A tryptophan sits one residue from the C-terminal end of the target, a DUF6922 domain-containing protein from Bacteroidota. Its broad indole ring lies in a loop, at a site that also includes tyrosines and several charged side chains, most of them basic. The partner is a helical minibinder of 91 residues. Every structure and binding outcome described here comes from computational prediction, not from experiment.

Target sequence: MFWDQRYDDIDWTNGYRSIIARVIERGNQEDWEEMLHFYGRPKVVNALKNEIKYLPDYAIEDVCSYFNLRKEQLLCYNRKQLRKGHWI

Starting binder sequence: PRKELLKEILAVFQDFVNQGLDFSNMKTLKEKRELAFQVQDRVMLVLGKFASKISEAERDEAMEILYDMRDNPEKYSLKDYIKVFERLIAQ

Co-folded model of the target and the binder:
Amino acid sequence: MFWDQRYDDIDWTNGYRSIIARVIERGNQEDWEEMLHFYGRPKVVNALKNEIKYLPDYAIEDVCSYFNLRKEQLLCYNRKQLRKGHWI
Amino acid sequence: PRKELLKEILAVFQDFVNQGLDFSNMKTLKEKRELAFQVQDRVMLVLGKFASKISEAERDEAMEILYDMRDNPEKYSLKDYIKVFERLIAQ
Repeated sequence: MFWDQRYDDIDWTNGYRSIIARVIERGNQEDWEEMLHFYGRPKVVNALKNEIKYLPDYAIEDVCSYFNLRKEQLLCYNRKQLRKGHWI
Repeated sequence: PRKELLKEILAVFQDFVNQGLDFSNMKTLKEKRELAFQVQDRVMLVLGKFASKISEAERDEAMEILYDMRDNPEKYSLKDYIKVFERLIAQ
């Protein structure tokens, strides 16, 4: 039972979280509107707050402006603050 | 499979650099962001290839490096990230 549900999540690049993130990072206004129509605004906002682990800084700004959110409400922003400057 | 993943990602970065494509060769922030996105698109294909072979933690390691690169195209080079991958592979 439990394993069947995990098969749907094994493609980390093609799940709805990845599609939403890609639209936010590179999509034009039409792409954003199509995303919201398909998924619904509540699902997109919930994914941004609680599920999407990674967005670049400019996309965080765009999300916050578009949805009237604070950066501290986003999972990706909070995660980034813990790791900033780590790699180089 | 982690080292194999990291070696294939390193090869993606090296391929761009070998073509003369690095952030220092771009005139505008917009161009640097576009290069960073192209590098990430190629790496995401590699991550897809390895998806069943690596853990979430190993995928997250690669993703963290990619997003560090995407946030710092004016500060760091693709060559700098090649050194990061070389260090991780050597461990």

The binder's second helix faces the target's Arg22 and Arg26. Its third helix runs past target residues 53 to 57 toward that tryptophan, Trp87, and its fourth lies against Trp87 and the neighbouring Ile88. Each variant carries one or more substitutions in the binder and is compared with the template, the best design so far, which is initially the starting sequence.

Ile65Phe, in the third helix, gives a much lower predicted affinity. Isoleucine rests against the target's Trp87, and phenylalanine touches Ile88 as well. However, the binder shifts, and its Glu64 and Asp68 lose their hold on Trp87, with Glu64 also parting from the target's Arg83. The ring probably needs more room than the original arrangement allows.

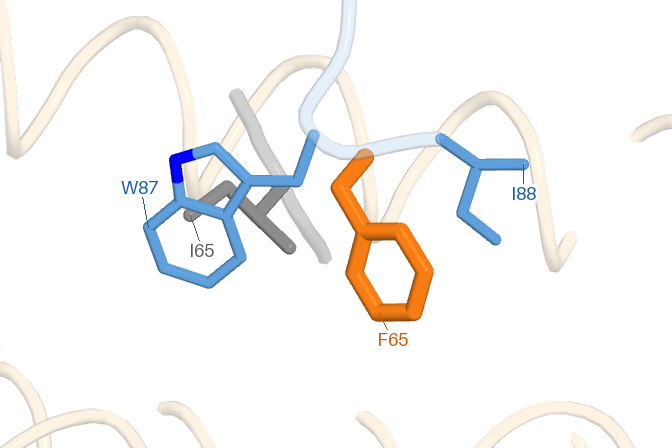
Ile65Phe beside the target's Trp87 and Ile88, with the old side chain in gray, the new one in orange and target residues in blue. Only one of the repeated predictions is pictured each time, with dashes for its possible hydrogen bonds; the description keeps to bonds found in a majority of the models.

With Tyr76Trp, in the loop before the fourth helix, predicted affinity is far lower. Either ring lies against the target's Ile88, so little changes locally. Farther away, the binder's Asp60 and Met63 lose contacts with the target's Tyr54, and its Tyr67 no longer hydrogen bonds to the target's Glu25. The larger ring may disturb how the third helix sits.

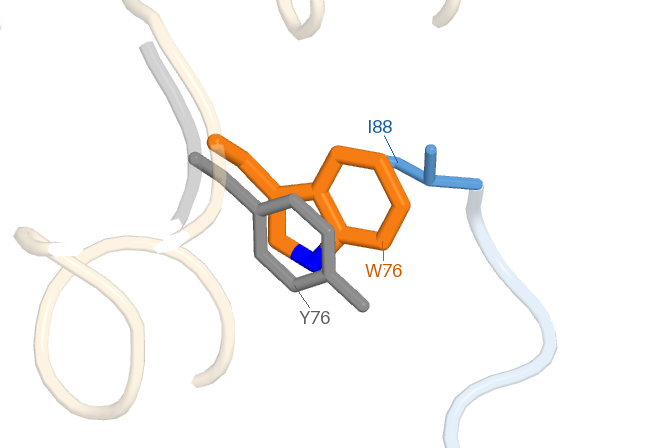
Tyr76Trp next to the target's Ile88.

Leu88Tyr, in the fourth helix, also leaves predicted affinity much lower. Tyrosine contacts the target's Trp87 as leucine does, and the binder's Leu6 and Phe85 join in. Meanwhile, its Glu56 and Asp60 lose their salt bridges to the target's Lys53. Extra packing at one end of an interface can apparently cost charge pairing at another.

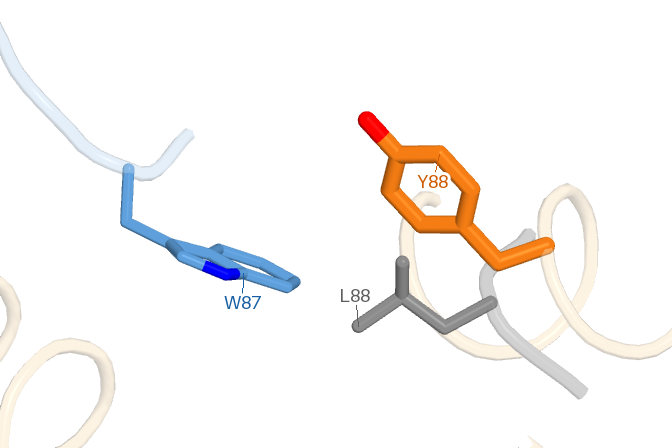
Leu88Tyr near the target's Trp87, with the old binder laid onto the new pose.

Predicted affinity is far lower for Tyr67His, in the third helix. Tyrosine spreads its ring over the target's Tyr54, Leu55 and Pro56 and hydrogen bonds to Glu25. Histidine retains only the Tyr54 contact, the binder moves, and the salt bridges to the target's Lys53 disappear. The smaller, more polar ring seems unable to both cover this patch and reach the glutamate.

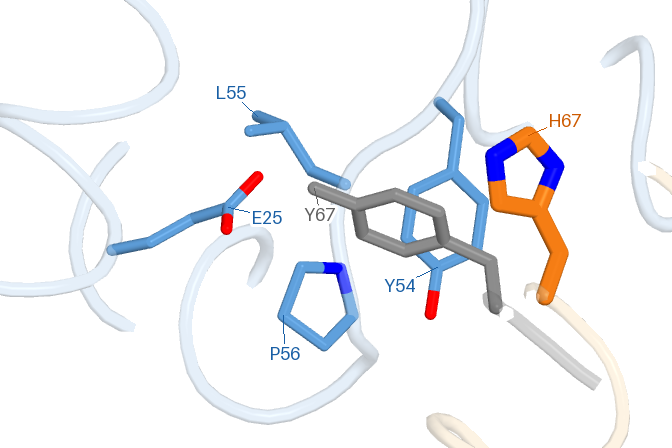
Tyr67His among the target's Glu25, Tyr54, Leu55 and Pro56.

Asp71Ser, a turn farther along, lowers predicted affinity. Aspartate sits close to the target's Asp57, a like charge, but hydrogen bonds to its backbone, touches Pro56 and pairs with Lys80. Serine keeps the backbone bond and removes the repulsion, while giving up Pro56 and Lys80. Those contacts appear to be worth more than the relief of the charge conflict.

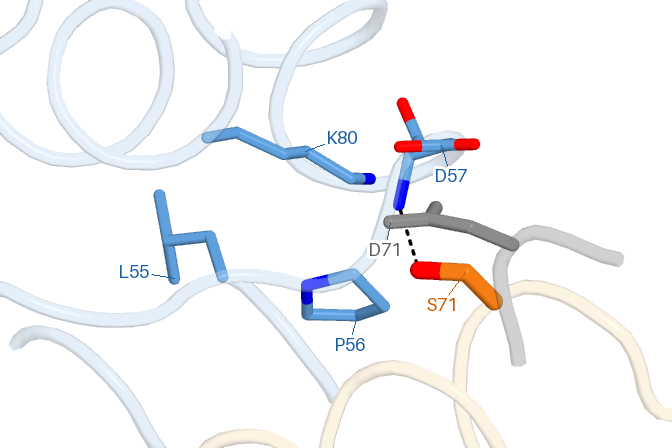
Asp71Ser with the target's Leu55, Pro56, Asp57 and Lys80.

For Glu56Asp + Arg59Ile, predicted affinity is much lower. In the template, the binder's Glu56 pairs with the target's Lys53, and its Arg59 leans on the target's Trp12. Both substitutions shorten the side chain and are less favourable in a helix. The variant has no reliable modelled placement, so its contacts cannot be read, and neither change can be singled out.

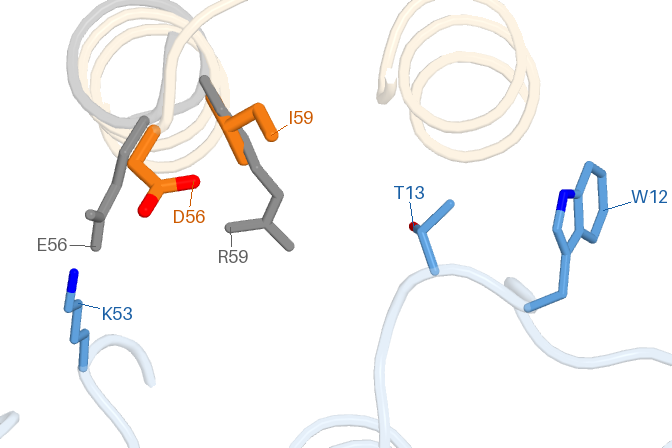
Glu56Asp + Arg59Ile near the target's Trp12, Thr13 and Lys53.

For Glu64Asp + Asp80Ser, predicted affinity is higher. The binder's Glu64 touches the target's Tyr54, Arg83 and Trp87 and pairs with Arg79 and Arg83, whereas the shorter aspartate keeps only the Arg79 salt bridge. Binder position 80, in the fourth helix, just grazes the target's Ile88 before and after, although nearby Val84 now packs against it. The contacts do not readily explain the gain, which belongs to the pair. This variant becomes the template.

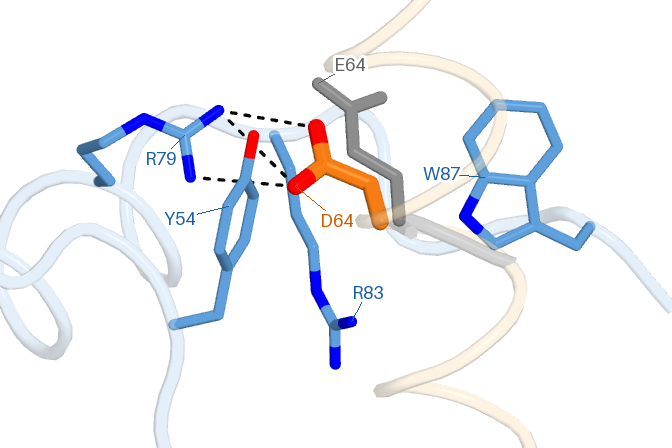
Glu64Asp amid the target's Tyr54, Arg79, Arg83 and Trp87.

Tyr67Phe yields lower predicted affinity than the new template. Phenylalanine still covers the target's Tyr54, Leu55 and Pro56, but without a hydroxyl it loses touch with Glu25. Because the two side chains differ only by that group, the comparison suggests that the hydrogen bond matters. It also fits the larger loss with histidine, which gives up much of the packing too.

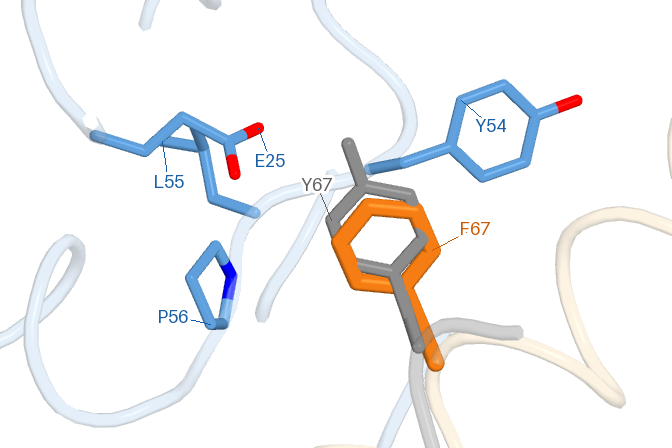
Tyr67Phe against the target's Glu25, Tyr54, Leu55 and Pro56.

Met44Arg, in the second helix, is predicted to have lower affinity. Methionine makes no consistent contact with the target. Arginine brings a positive charge close to the target's Arg22, and the binder's Asp41 loses its salt bridge to Arg26. Repulsion within this basic patch is a likely cause, showing how a position without contacts can still do harm when changed.

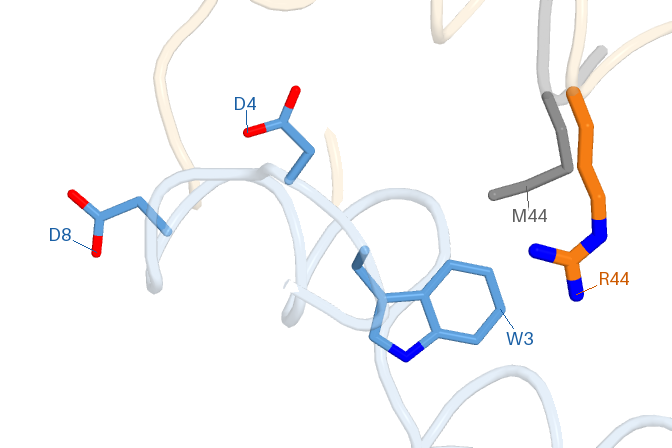
Met44Arg near the target's Trp3, Asp4 and Asp8.

Phe37Asp + Asp71Phe makes predicted affinity far lower. The binder's Phe37, in the second helix, normally lies against the target's Glu25 and Arg26, and aspartate replaces that broad surface with a small charged group. Phenylalanine at binder position 71 cannot pair with the target's Lys80. Either loss could matter, but the binder's position becomes too uncertain to separate them.

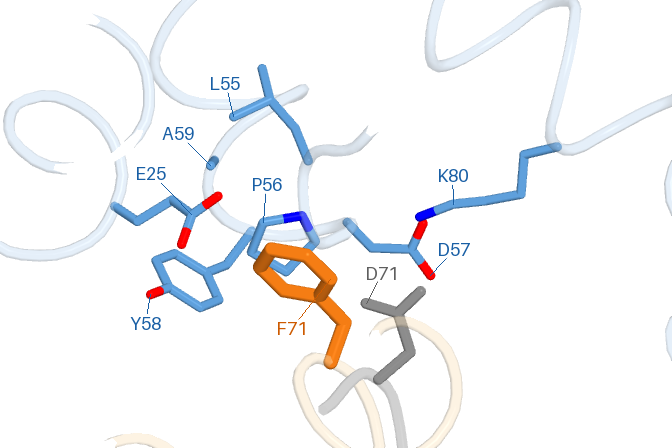
Asp71Phe near the target's Pro56, Asp57 and Lys80, with the variant laid onto the earlier design's pose.

With Asp64Glu + Ser80Thr, predicted affinity is essentially unchanged. Glutamate again reaches the target's Tyr54, Arg83 and Trp87, pairing with Arg83 in place of Arg79, and threonine packs against the target's Ile88. These richer contacts bring no net benefit, so the template stays. Either acid thus appears workable at binder position 64. Removing the binder's Asp80 may account for the earlier gain, though no variant tests that alone.

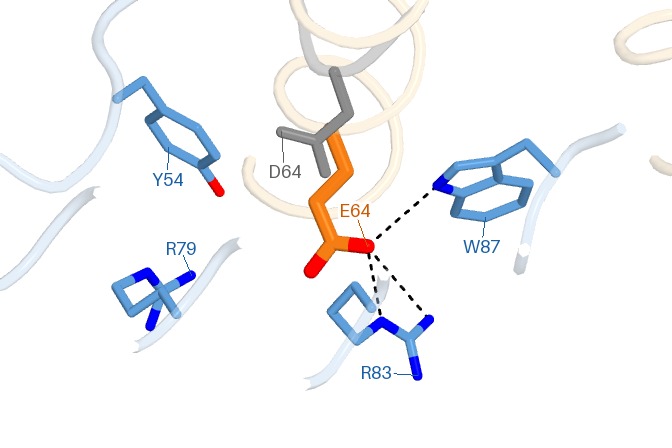
Asp64Glu with the target's Tyr54, Arg79, Arg83 and Trp87.

Pro73Glu, in the loop after the third helix, produces higher predicted affinity. Neither residue makes a lasting contact with the target, so the contacts offer no explanation. Replacing proline might let the loop relax, or the added negative charge might suit the basic site from a distance. The substitution joins Asp64 and Ser80 in the template.

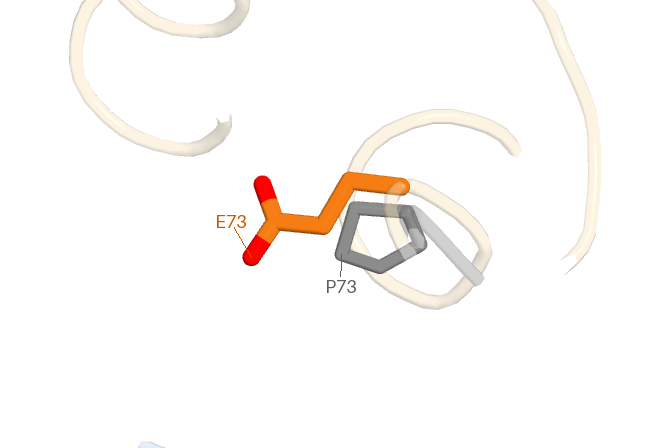
Pro73Glu, with no target residue close enough to be drawn.

Predicted affinity is lower with Asp41Glu, in the second helix. Aspartate pairs with the target's Arg22 and Arg26 together, whereas glutamate pairs only with Arg22, leaving Arg26 to the binder's Glu34. The charge is the same, so geometry is the likely difference: the shorter side chain seems to hold its carboxylate where it can serve both arginines.

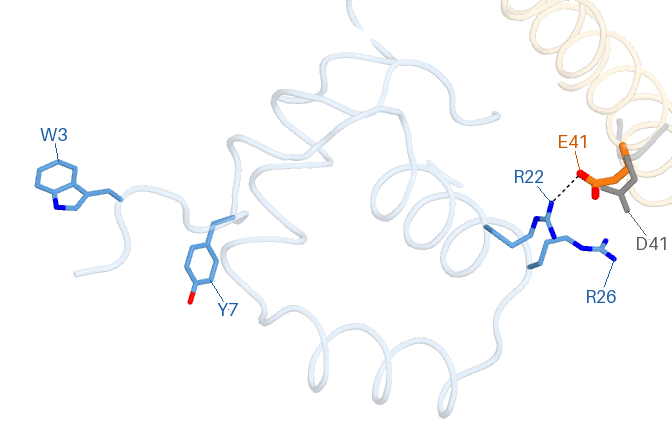
Asp41Glu with the target's Trp3, Tyr7, Arg22 and Arg26.

Asp41Leu sends predicted affinity much lower. Leucine cannot form salt bridges with the target's Arg22 and Arg26, and finds no steady hydrophobic partner in exchange. The binder's Asp64 also loses its pairing with the target's Arg79. Set beside the glutamate result, this suggests that negative charge is the first requirement here and side-chain length the second.

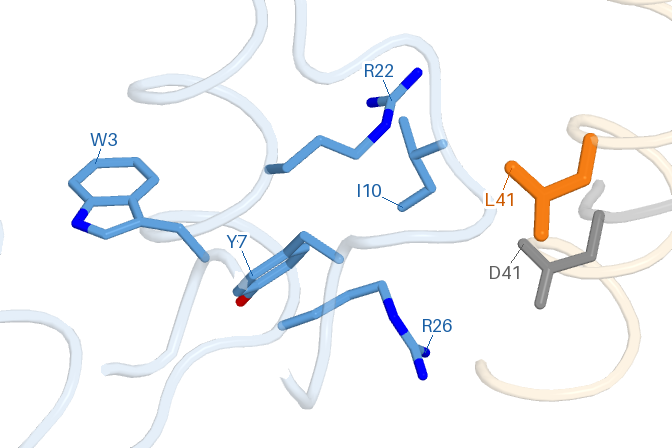
Asp41Leu near the target's Trp3, Tyr7, Ile10, Arg22 and Arg26.

Asp64Asn + Leu88Phe has lower predicted affinity. In the current template, the binder's Asp64 pairs with the target's Arg79 and Arg83 and touches Trp87. Neutral asparagine contacts only Arg83, with a hydrogen bond replacing the salt bridge. Phenylalanine packs against the target's Trp87, which leucine now only brushes. The lost charge is a plausible cause, but tyrosine at binder position 88 also fared poorly, so the ring may contribute.

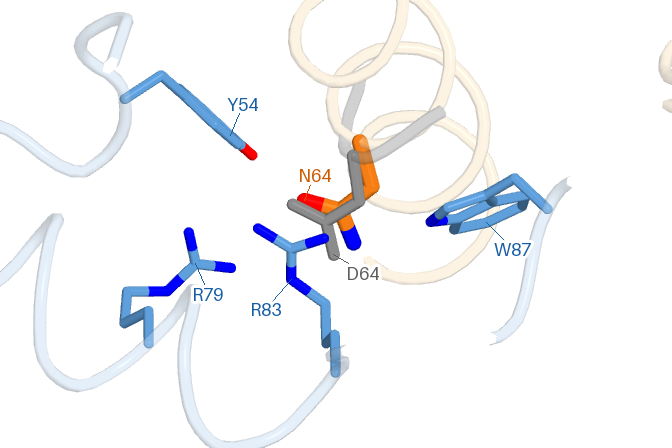
Asp64Asn among the target's Tyr54, Arg79, Arg83 and Trp87.

Val84Ile, in the fourth helix, results in lower predicted affinity. Valine touches the target's Trp87 and Ile88. Isoleucine keeps only Trp87, and the binder's Tyr81 loses Ile88 as well. Even one added carbon may be enough to nudge the target's tail out of a snug fit.

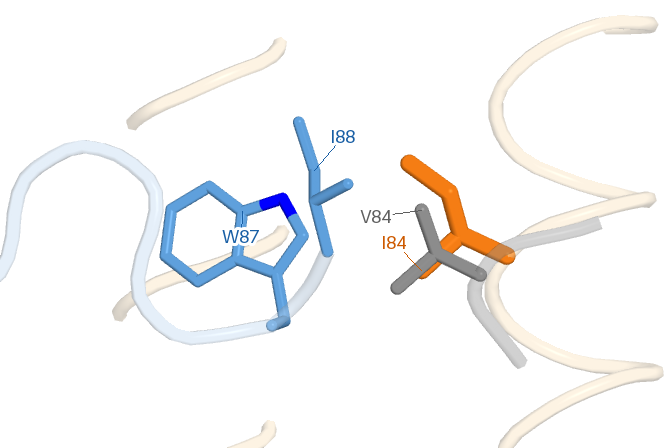
Val84Ile against the target's Trp87 and Ile88.

With Asp41Trp + Tyr67Trp, predicted affinity is far lower. The binder's Trp41 contacts the target's Trp3 but gives up Arg22 and Arg26. Its Trp67 keeps the target's Tyr54 and Leu55, hydrogen bonds to the Leu55 backbone and reaches Cys76, Lys80 and Arg83, while leaving Glu25 and Pro56. The new contacts apparently cannot replace the specific polar ones, though the loss cannot be divided between the substitutions.

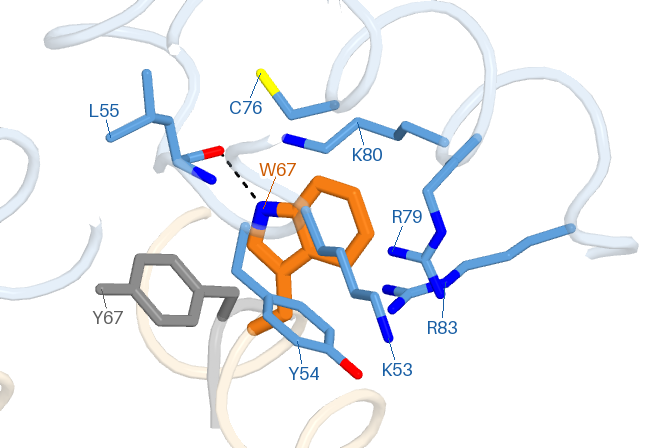
Tyr67Trp with the target's Tyr54, Leu55, Cys76, Lys80 and Arg83.

The best design overall carries Glu64Asp + Pro73Glu + Asp80Ser. It has higher predicted affinity than the starting binder, and its interface is modelled with confidence.

Final binder sequence: PRKELLKEILAVFQDFVNQGLDFSNMKTLKEKRELAFQVQDRVMLVLGKFASKISEAERDEAMDILYDMRDNEEKYSLKSYIKVFERLIAQ

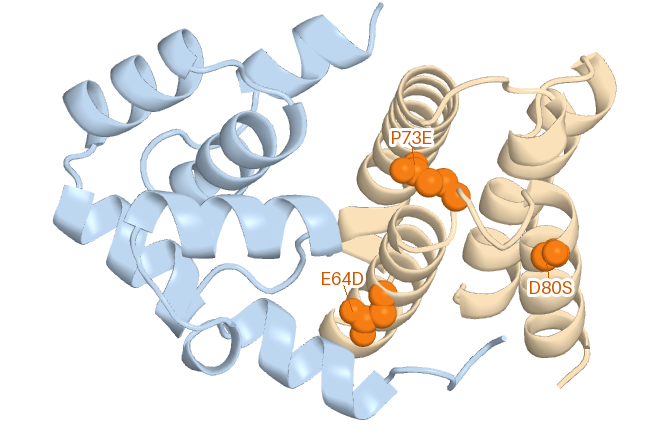
The final complex, with the target in pale blue, the binder in pale orange and the side chains that differ from the start as orange spheres.

For this target, the predictions favor a binder that places acids precisely against the basic residues. Aspartate at binder position 41 spans the target's Arg22 and Arg26, and aspartate at 71 meets Lys80 and the Asp57 backbone. Either acid at binder position 64 can serve the target's Arg79 or Arg83, while acids at 56 and 60 pair with Lys53. Binder position 67 is best as tyrosine, whose ring covers the target's Tyr54, Leu55 and Pro56 and whose hydroxyl reaches Glu25. The binder's Phe37 and Arg70 support this region, though neither is tested alone.

Around the target's Trp87 and Ile88, the predictions favor keeping the binder's Ile65, Tyr76, Val84 and Leu88, since every variant that enlarges one of them fares worse. At the margins, they favor glutamate at binder position 73 and, more tentatively, a small neutral residue at 80. The changes to avoid are extra bulk against the target's tail, positive charge near its Arg22, and trading a well-placed salt bridge or hydrogen bond for more hydrophobic surface.